Q: The target is a polyketide cyclase from an unclassified Mycobacterium: MPQVQVFADAHRSADSMWRELGGFHSIADWHPMITAASGEGEQPGAVRILETEDGLRWEERLTEYDPAQRIYRYEASLANLPIADFRGEFRIRPGGQHRSTAIWTAQFSVTDGDEKAASDAVRRFFRSGARAIERQYAMRPVAALRRRVRTLQRRL

The starting nanobody, numbered sequentially along its chain, is: QVQLQESGGGLVQAGGSLRLSCAASGYTSSLAVVGWYRQAPGKEREFVAAIKRLDVLNYADSVKGRFTISRDNAKNTVYLQMNSLKPEDTAVYYCAARLEGRPEIGYWGQGTQVTVSS

Predicted complex (target, then binder):
Amino acid sequence: MPQVQVFADAHRSADSMWRELGGFHSIADWHPMITAASGEGEQPGAVRILETEDGLRWEERLTEYDPAQRIYRYEASLANLPIADFRGEFRIRPGGQHRSTAIWTAQFSVTDGDEKAASDAVRRFFRSGARAIERQYAMRPVAALRRRVRTLQRRL
Amino acid sequence: QVQLQESGGGLVQAGGSLRLSCAASGYTSSLAVVGWYRQAPGKEREFVAAIKRLDVLNYADSVKGRFTISRDNAKNTVYLQMNSLKPEDTAVYYCAARLEGRPEIGYWGQGTQVTVSS
Repeated sequence: MPQVQVFADAHRSADSMWRELGGFHSIADWHPMITAASGEGEQPGAVRILETEDGLRWEERLTEYDPAQRIYRYEASLANLPIADFRGEFRIRPGGQHRSTAIWTAQFSVTDGDEKAASDAVRRFFRSGARAIERQYAMRPVAALRRRVRTLQRRL
Repeated sequence: QVQLQESGGGLVQAGGSLRLSCAASGYTSSLAVVGWYRQAPGKEREFVAAIKRLDVLNYADSVKGRFTISRDNAKNTVYLQMNSLKPEDTAVYYCAARLEGRPEIGYWGQGTQVTVSS
């Protein structure tokens, strides 16, 4: 039974990260691979439909939403992939006052075809989101300061 | 309520450049995604570029490497820098925006004409 887990470290508190990323439908606002989305509701039973640039269509039903623990869980089906019994989780884990980790976890069965190809598709989607988070929230204050100093020096 | 106002369109020779602006006003803090669509005569409106949260940028394949989307949050303005323009880029360009947590486009500008002569 394949399991996929992807991490994204952030220089942000868990509460700040959850505020930005923790809405069930907010994934369409920031995830790089999503080209179209539909659905509404933030309670268990809500459905989100996500279309991605690699041609996949994700139909996901929210099963648990716990903002106090910064977790939501969902079930999914993917058109054109032989994946069944998909259980997914998105959570934000605190790592200190100004640090946190976003964590995607998925567990599923492969009913027919290449298990590695199915797992790679799921991992690619999670990693794309993780890279966007890491790029935005990694070491921003120090890197920005160094870039500004270099730019000033070059123009002088 | 949000209003979107495009500017910067015009007539330009092939190989030239234009910069489009989309100024947003009203309740702009709720906007999550701002982008550009275009519609040529007799064709369907098509996606061009968008800037999402986390500064995620998306481009249509037909404009990658030639167009650059950016924003100035202090001015509530999104820009489309269009370089190496081709006659095929001739269209009305529309600014479009989605509200936070809403998957459908909620607001459209009125459009600005871009005409690329050969």

A: All structures and binding outcomes here come from computation, not from experiment.

Q: How does the nanobody fare with L to F at position 54 in CDR2 and P to Q at position 103 in CDR3?

A: This variant scores below the start, which remains the running best. F54 reaches the target's L21 but loses leucine's contacts with helix residues A132 and I133. Q103 adds a hydrogen bond to the target's H25 backbone, while binder V33 slips off D29. The ring may fit less well than leucine, though either substitution could be responsible.

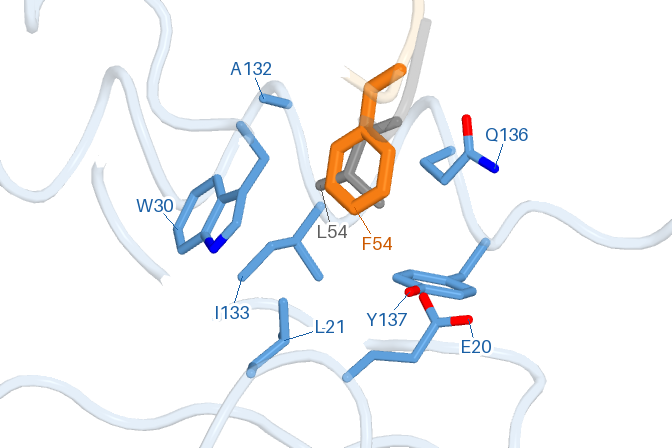
L to F at position 54 near the target's W30, A132 and I133, with the old side chain gray, the new one orange and target residues blue. In every panel, a dashed line is a polar contact in that particular model; some don't hold up in repeat predictions, and the text doesn't count them.

Q: What about K to Y at position 52 in CDR2 and G to Y at position 101 in CDR3?

A: The pair scores far below the start and is dropped, with no reliable binding arrangement predicted. K52 normally hydrogen-bonds to the target's H31 and I34 backbone, and G101 bonds through its own backbone to D29. Tyrosine cannot reproduce lysine's flexible, charged tip, and either ring might crowd the interface.

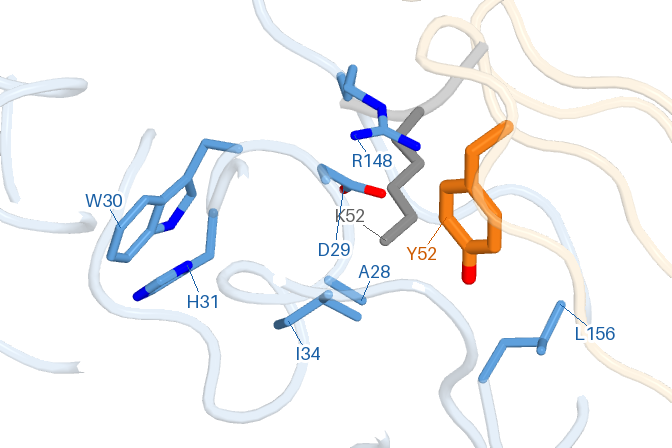
K to Y at position 52, with target residues including D29, W30, H31 and I34.

Q: And R to L at position 53 with N to R at position 58, both in CDR2?

A: That scores above the start and becomes the running best. L53 gives up arginine's salt bridge to the target's E20 but keeps the backbone bond to D29 and the contact with W30, a suitable neighbor for a nonpolar side chain. R58 trades a hydrogen bond to the target's P32 backbone for contact with T35, and binder K52 gains a bond to the A28 backbone. Neither substitution can be credited alone.

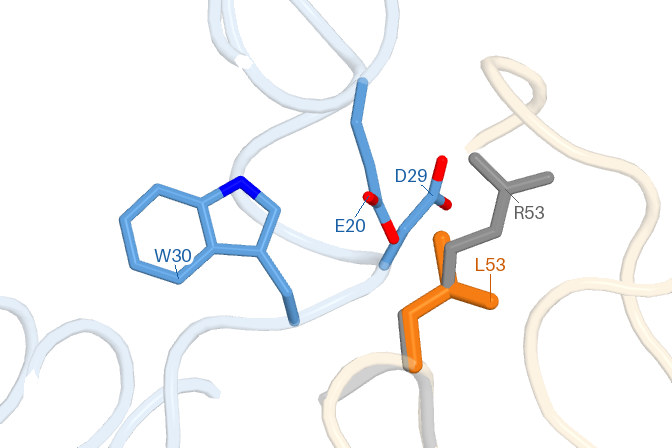
R to L at position 53 beside the target's E20, D29 and W30.

Q: From there, what comes of L to S at position 53 and P to D at position 103?

A: The variant scores far below the running best and is discarded; the model cannot place it reliably. Serine offers less surface to the target's W30. Aspartate puts a charge where proline rests against the target's A37 and S38, and may also loosen CDR3.

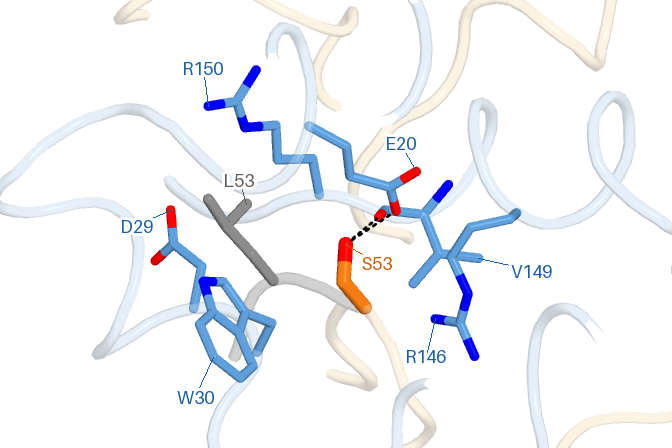
L to S at position 53, with target residues including E20, D29 and W30.

Q: Suppose it is L to V at position 53 and P to L at position 103?

A: Again the score is far below the running best, with no dependable complex, so neither is kept. Both side chains stay nonpolar, which suggests that shape matters: valine has a shorter reach toward the target's W30, and leucine lacks proline's constraint on the backbone.

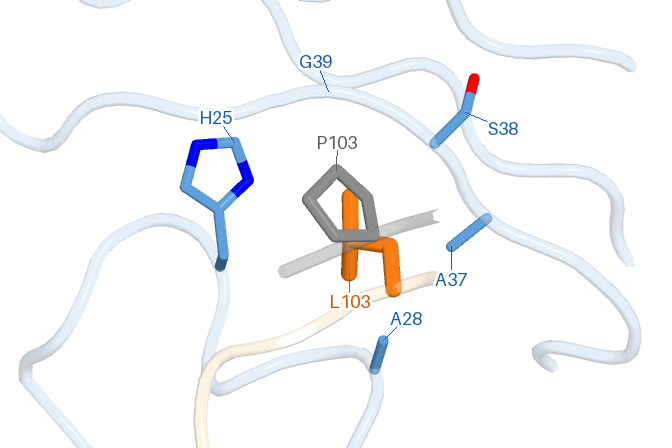
P to L at position 103 near the target's H25, A37 and S38.

Q: What happens with R to M at position 98 and P to S at position 103, both in CDR3?

A: They score far below the running best and are left behind. The binding arrangement becomes uncertain. Methionine cannot replace arginine's hydrogen bond to the target's A28 backbone, and serine may leave the loop less ordered beside A37 and S38.

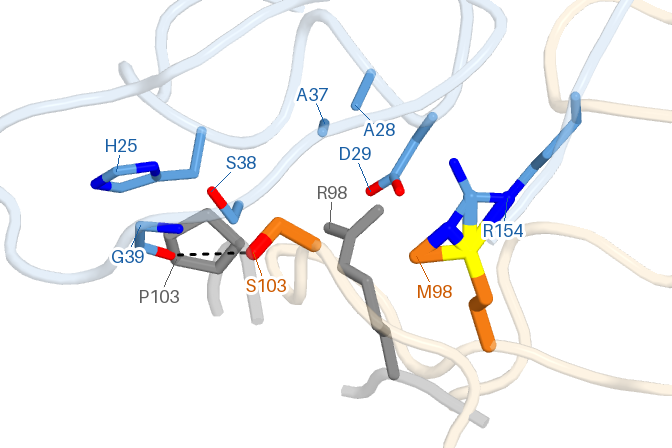
R to M at position 98 and P to S at position 103 near the target's A28, D29, A37 and S38.

Q: How about E to R at position 100 in CDR3?

A: It scores above the running best and takes its place. E100 only grazes the target's D29, an acid beside an acid, whereas R100 forms a salt bridge with E20. As this is the sole substitution, matching the target's negative charge is a likely explanation.

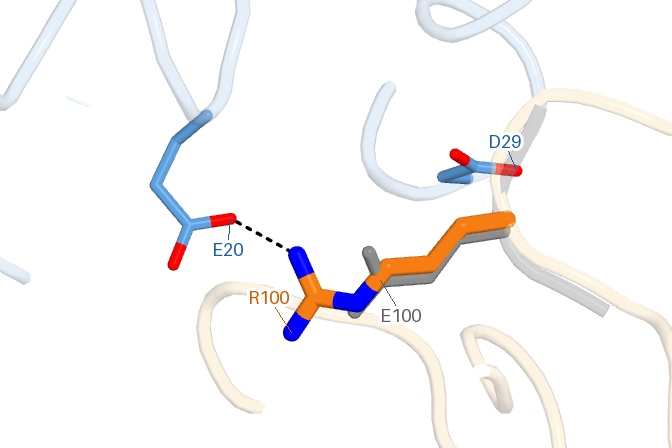
E to R at position 100 with the target's E20 and D29.

Q: What do R to N at position 98 and G to N at position 101 do?

A: Together they score above the running best, and both are carried forward. N98 exchanges arginine's contacts with the target's A28 for a hydrogen bond to D29. N101 keeps glycine's backbone bond to D29, settles against G23, H25 and S26, and hydrogen-bonds to E42 and the H25 and S26 backbone. A compact amide that can both donate and accept hydrogen bonds plausibly suits this polar patch, although the two contributions cannot be separated.

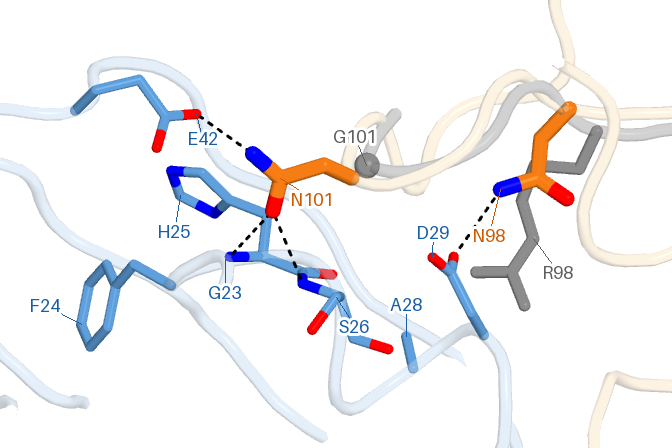
R to N at position 98 and G to N at position 101 among the target's H25, S26, D29 and E42.

Q: And V to T at position 34 in CDR1?

A: It scores about level with the running best, which stays in place. The two side chains are similar in shape, and neither touches the target consistently.

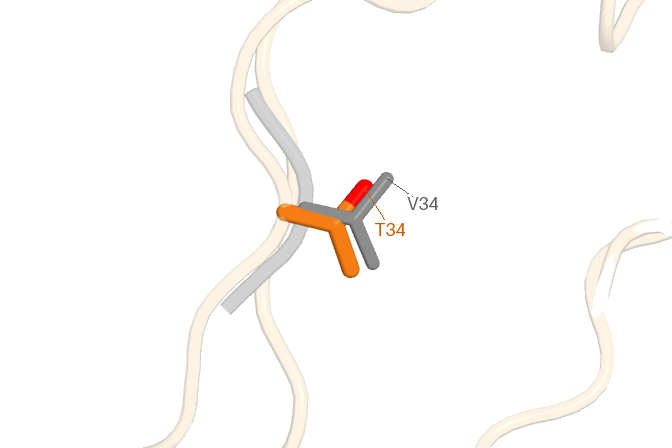
V to T at position 34, with no target residue near enough to draw.

Q: What of N to S at position 101 with P to Y at position 103?

A: The score is essentially unchanged, so the running best stands. S101 keeps contact with the target's H25 and the backbone bond to D29, but loses asparagine's other bonds, and binder N98 lets go of D29. Y103 retains proline's contacts, hydrogen-bonds to H25 and extends to A28 and G39. These gains and losses may cancel.

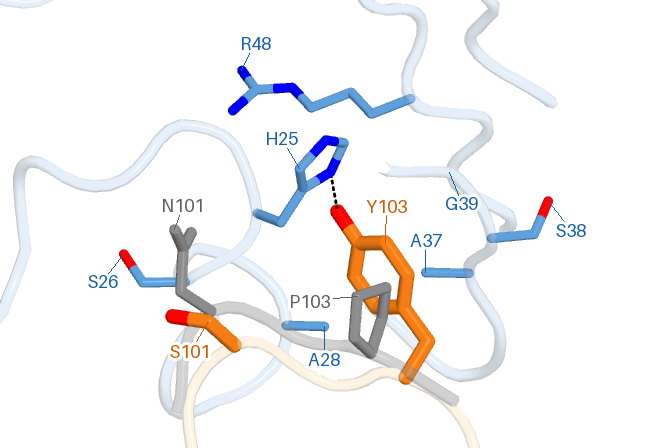
N to S at position 101 and P to Y at position 103 near the target's H25, S26, A37 and S38.

Q: How do L to T at position 54 and D to N at position 55 fare in CDR2?

A: They score far below the running best and are not kept. T54 hydrogen-bonds to the target's W30 backbone but no longer reaches A132, I133 or Y137. Position 55 only skims Q136 either way. The nanobody also shifts, costing N98 and N101 some of their bonds. A small polar side chain may cover this largely nonpolar patch poorly, though its effect is not isolated.

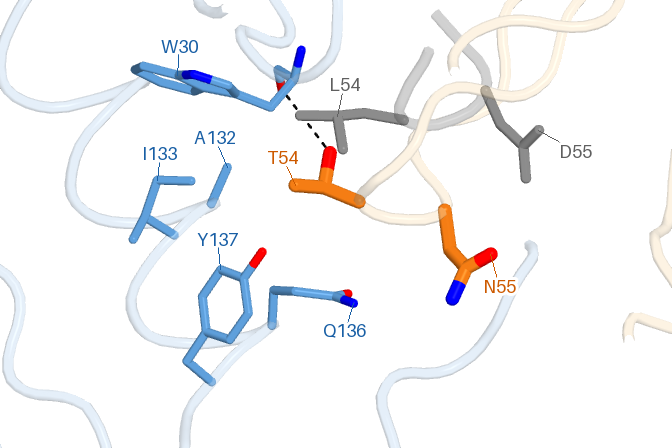
L to T at position 54 and D to N at position 55 near the target's W30, I133, Q136 and Y137.

Q: And D to N at position 55 with N to S at position 101?

A: This scores far below the running best, which is retained. N55 gains a hydrogen bond to the target's Q136, but S101 loses all steady contact, and binder P103 leaves A37. Serine at 101 is tolerated alongside Y103, so its cost may depend on that neighbor, or N55 may be the liability.

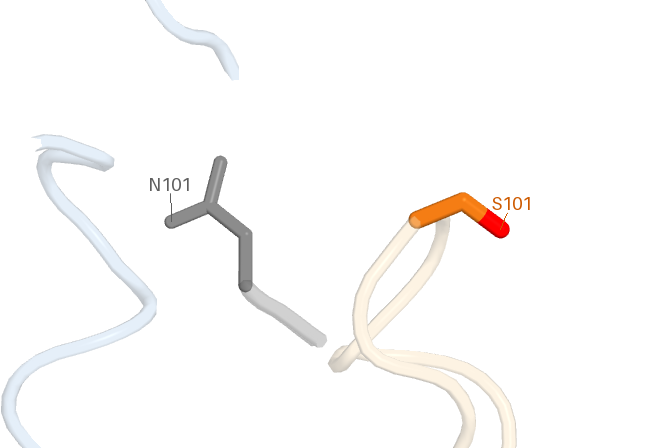
N to S at position 101, with the old binder overlaid on the new pose and no target residue near enough to draw.

Q: What follows from L to E at position 53 and N to T at position 101?

A: A score far below the running best, with no trustworthy placement, rules the pair out. In the running best, L53 lies against the target's E20, D29 and W30, so glutamate risks repulsion from the acids. Threonine lacks the amide with which N101 can reach E42.

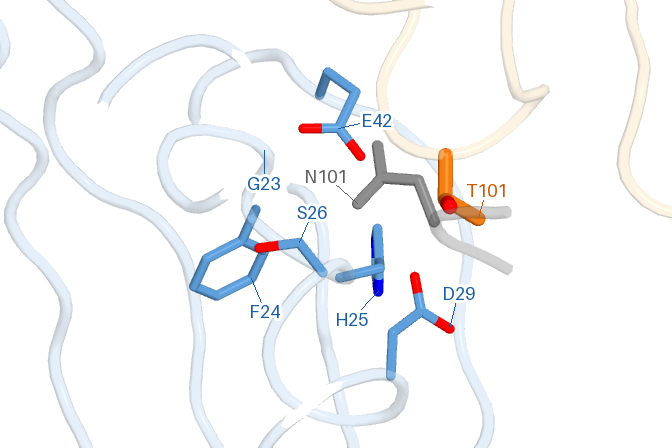
N to T at position 101 near the target's H25, S26, D29 and E42.

Q: What about A to G at position 32 in CDR1 and N to I at position 101?

A: The variant scores far below the running best and is set aside, its binding mode unresolved. Glycine removes the methyl group at a position that touches the target's D29. Isoleucine's side chain cannot hydrogen-bond to the polar patch around S26 and E42. Either could contribute.

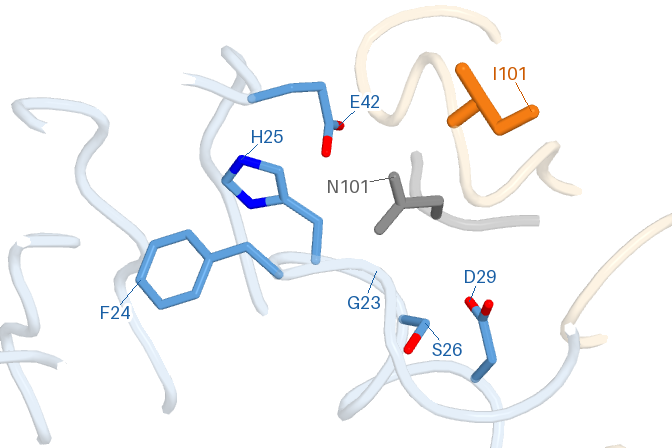
N to I at position 101, overlaid on the earlier design's pose beside the target's H25, S26 and E42.

Q: And R to Y at position 58 with E to N at position 104 in CDR3?

A: These score far below the running best, so neither is adopted. Y58 meets the target's T35, as arginine does. N104 only brushes S38 and G39, whereas the longer E104 rests against S38 and hydrogen-bonds to the G39 backbone. That loss may matter, but the contacts do not clearly explain so large a drop.

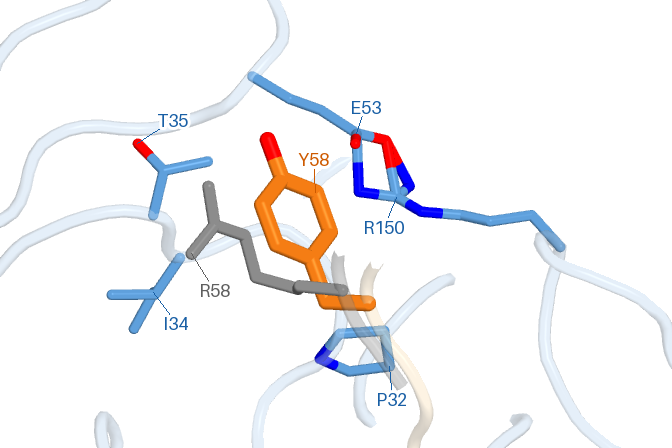
R to Y at position 58 near the target's P32, I34 and T35.

Q: What does V to I at position 56 in CDR2 do?

A: It scores far below the running best and is rejected, as no convincing complex is predicted. V56 sits against the target's P32. Isoleucine is only one carbon larger, which suggests a tight fit, though no clash is established.

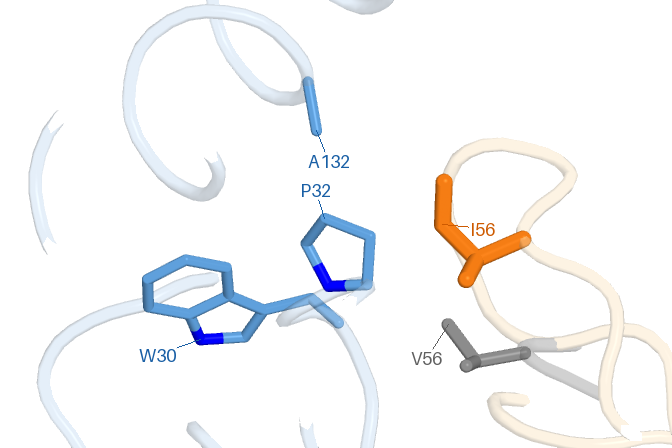
V to I at position 56 near the target's W30, P32 and A132.

Q: Which design comes out best overall?

A: The one carrying L53, R58, N98, R100 and N101. It scores far above the start, with a confidently predicted interface.

Its sequence is: QVQLQESGGGLVQAGGSLRLSCAASGYTSSLAVVGWYRQAPGKEREFVAAIKLLDVLRYADSVKGRFTISRDNAKNTVYLQMNSLKPEDTAVYYCAANLRNRPEIGYWGQGTQVTVSS

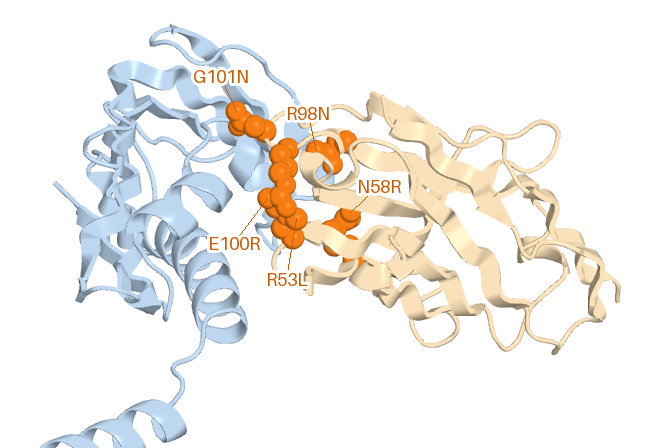
The final complex, with the target pale blue, the binder pale orange and side chains that differ from the start as orange spheres.

Q: What does this target want from a binder?

A: The predictions favor a binder centered on the target's D29 and W30. In CDR2, K52 supplies hydrogen bonds to the target's backbone, leucines at 53 and 54 cover W30 and the nearby helix, valine at 56 fits against P32, and R58 meets T35. In CDR1, A32 and V33 rest against D29.

In CDR3, they favor a positive charge at 100 for the target's E20, and compact amides at 98 and 101 for D29 and the patch around H25, S26 and E42. P103 and E104 engage the stretch from A37 to G39, and tyrosine at 103 is tolerated with serine at 101.

The clearest things to avoid are an acid at 100 and isoleucine at 56. Paired substitutions also argue, less firmly, against tyrosine at 52, small or acidic residues at 53, replacing leucine at 54, large nonpolar side chains at 101 and most replacements for proline at 103.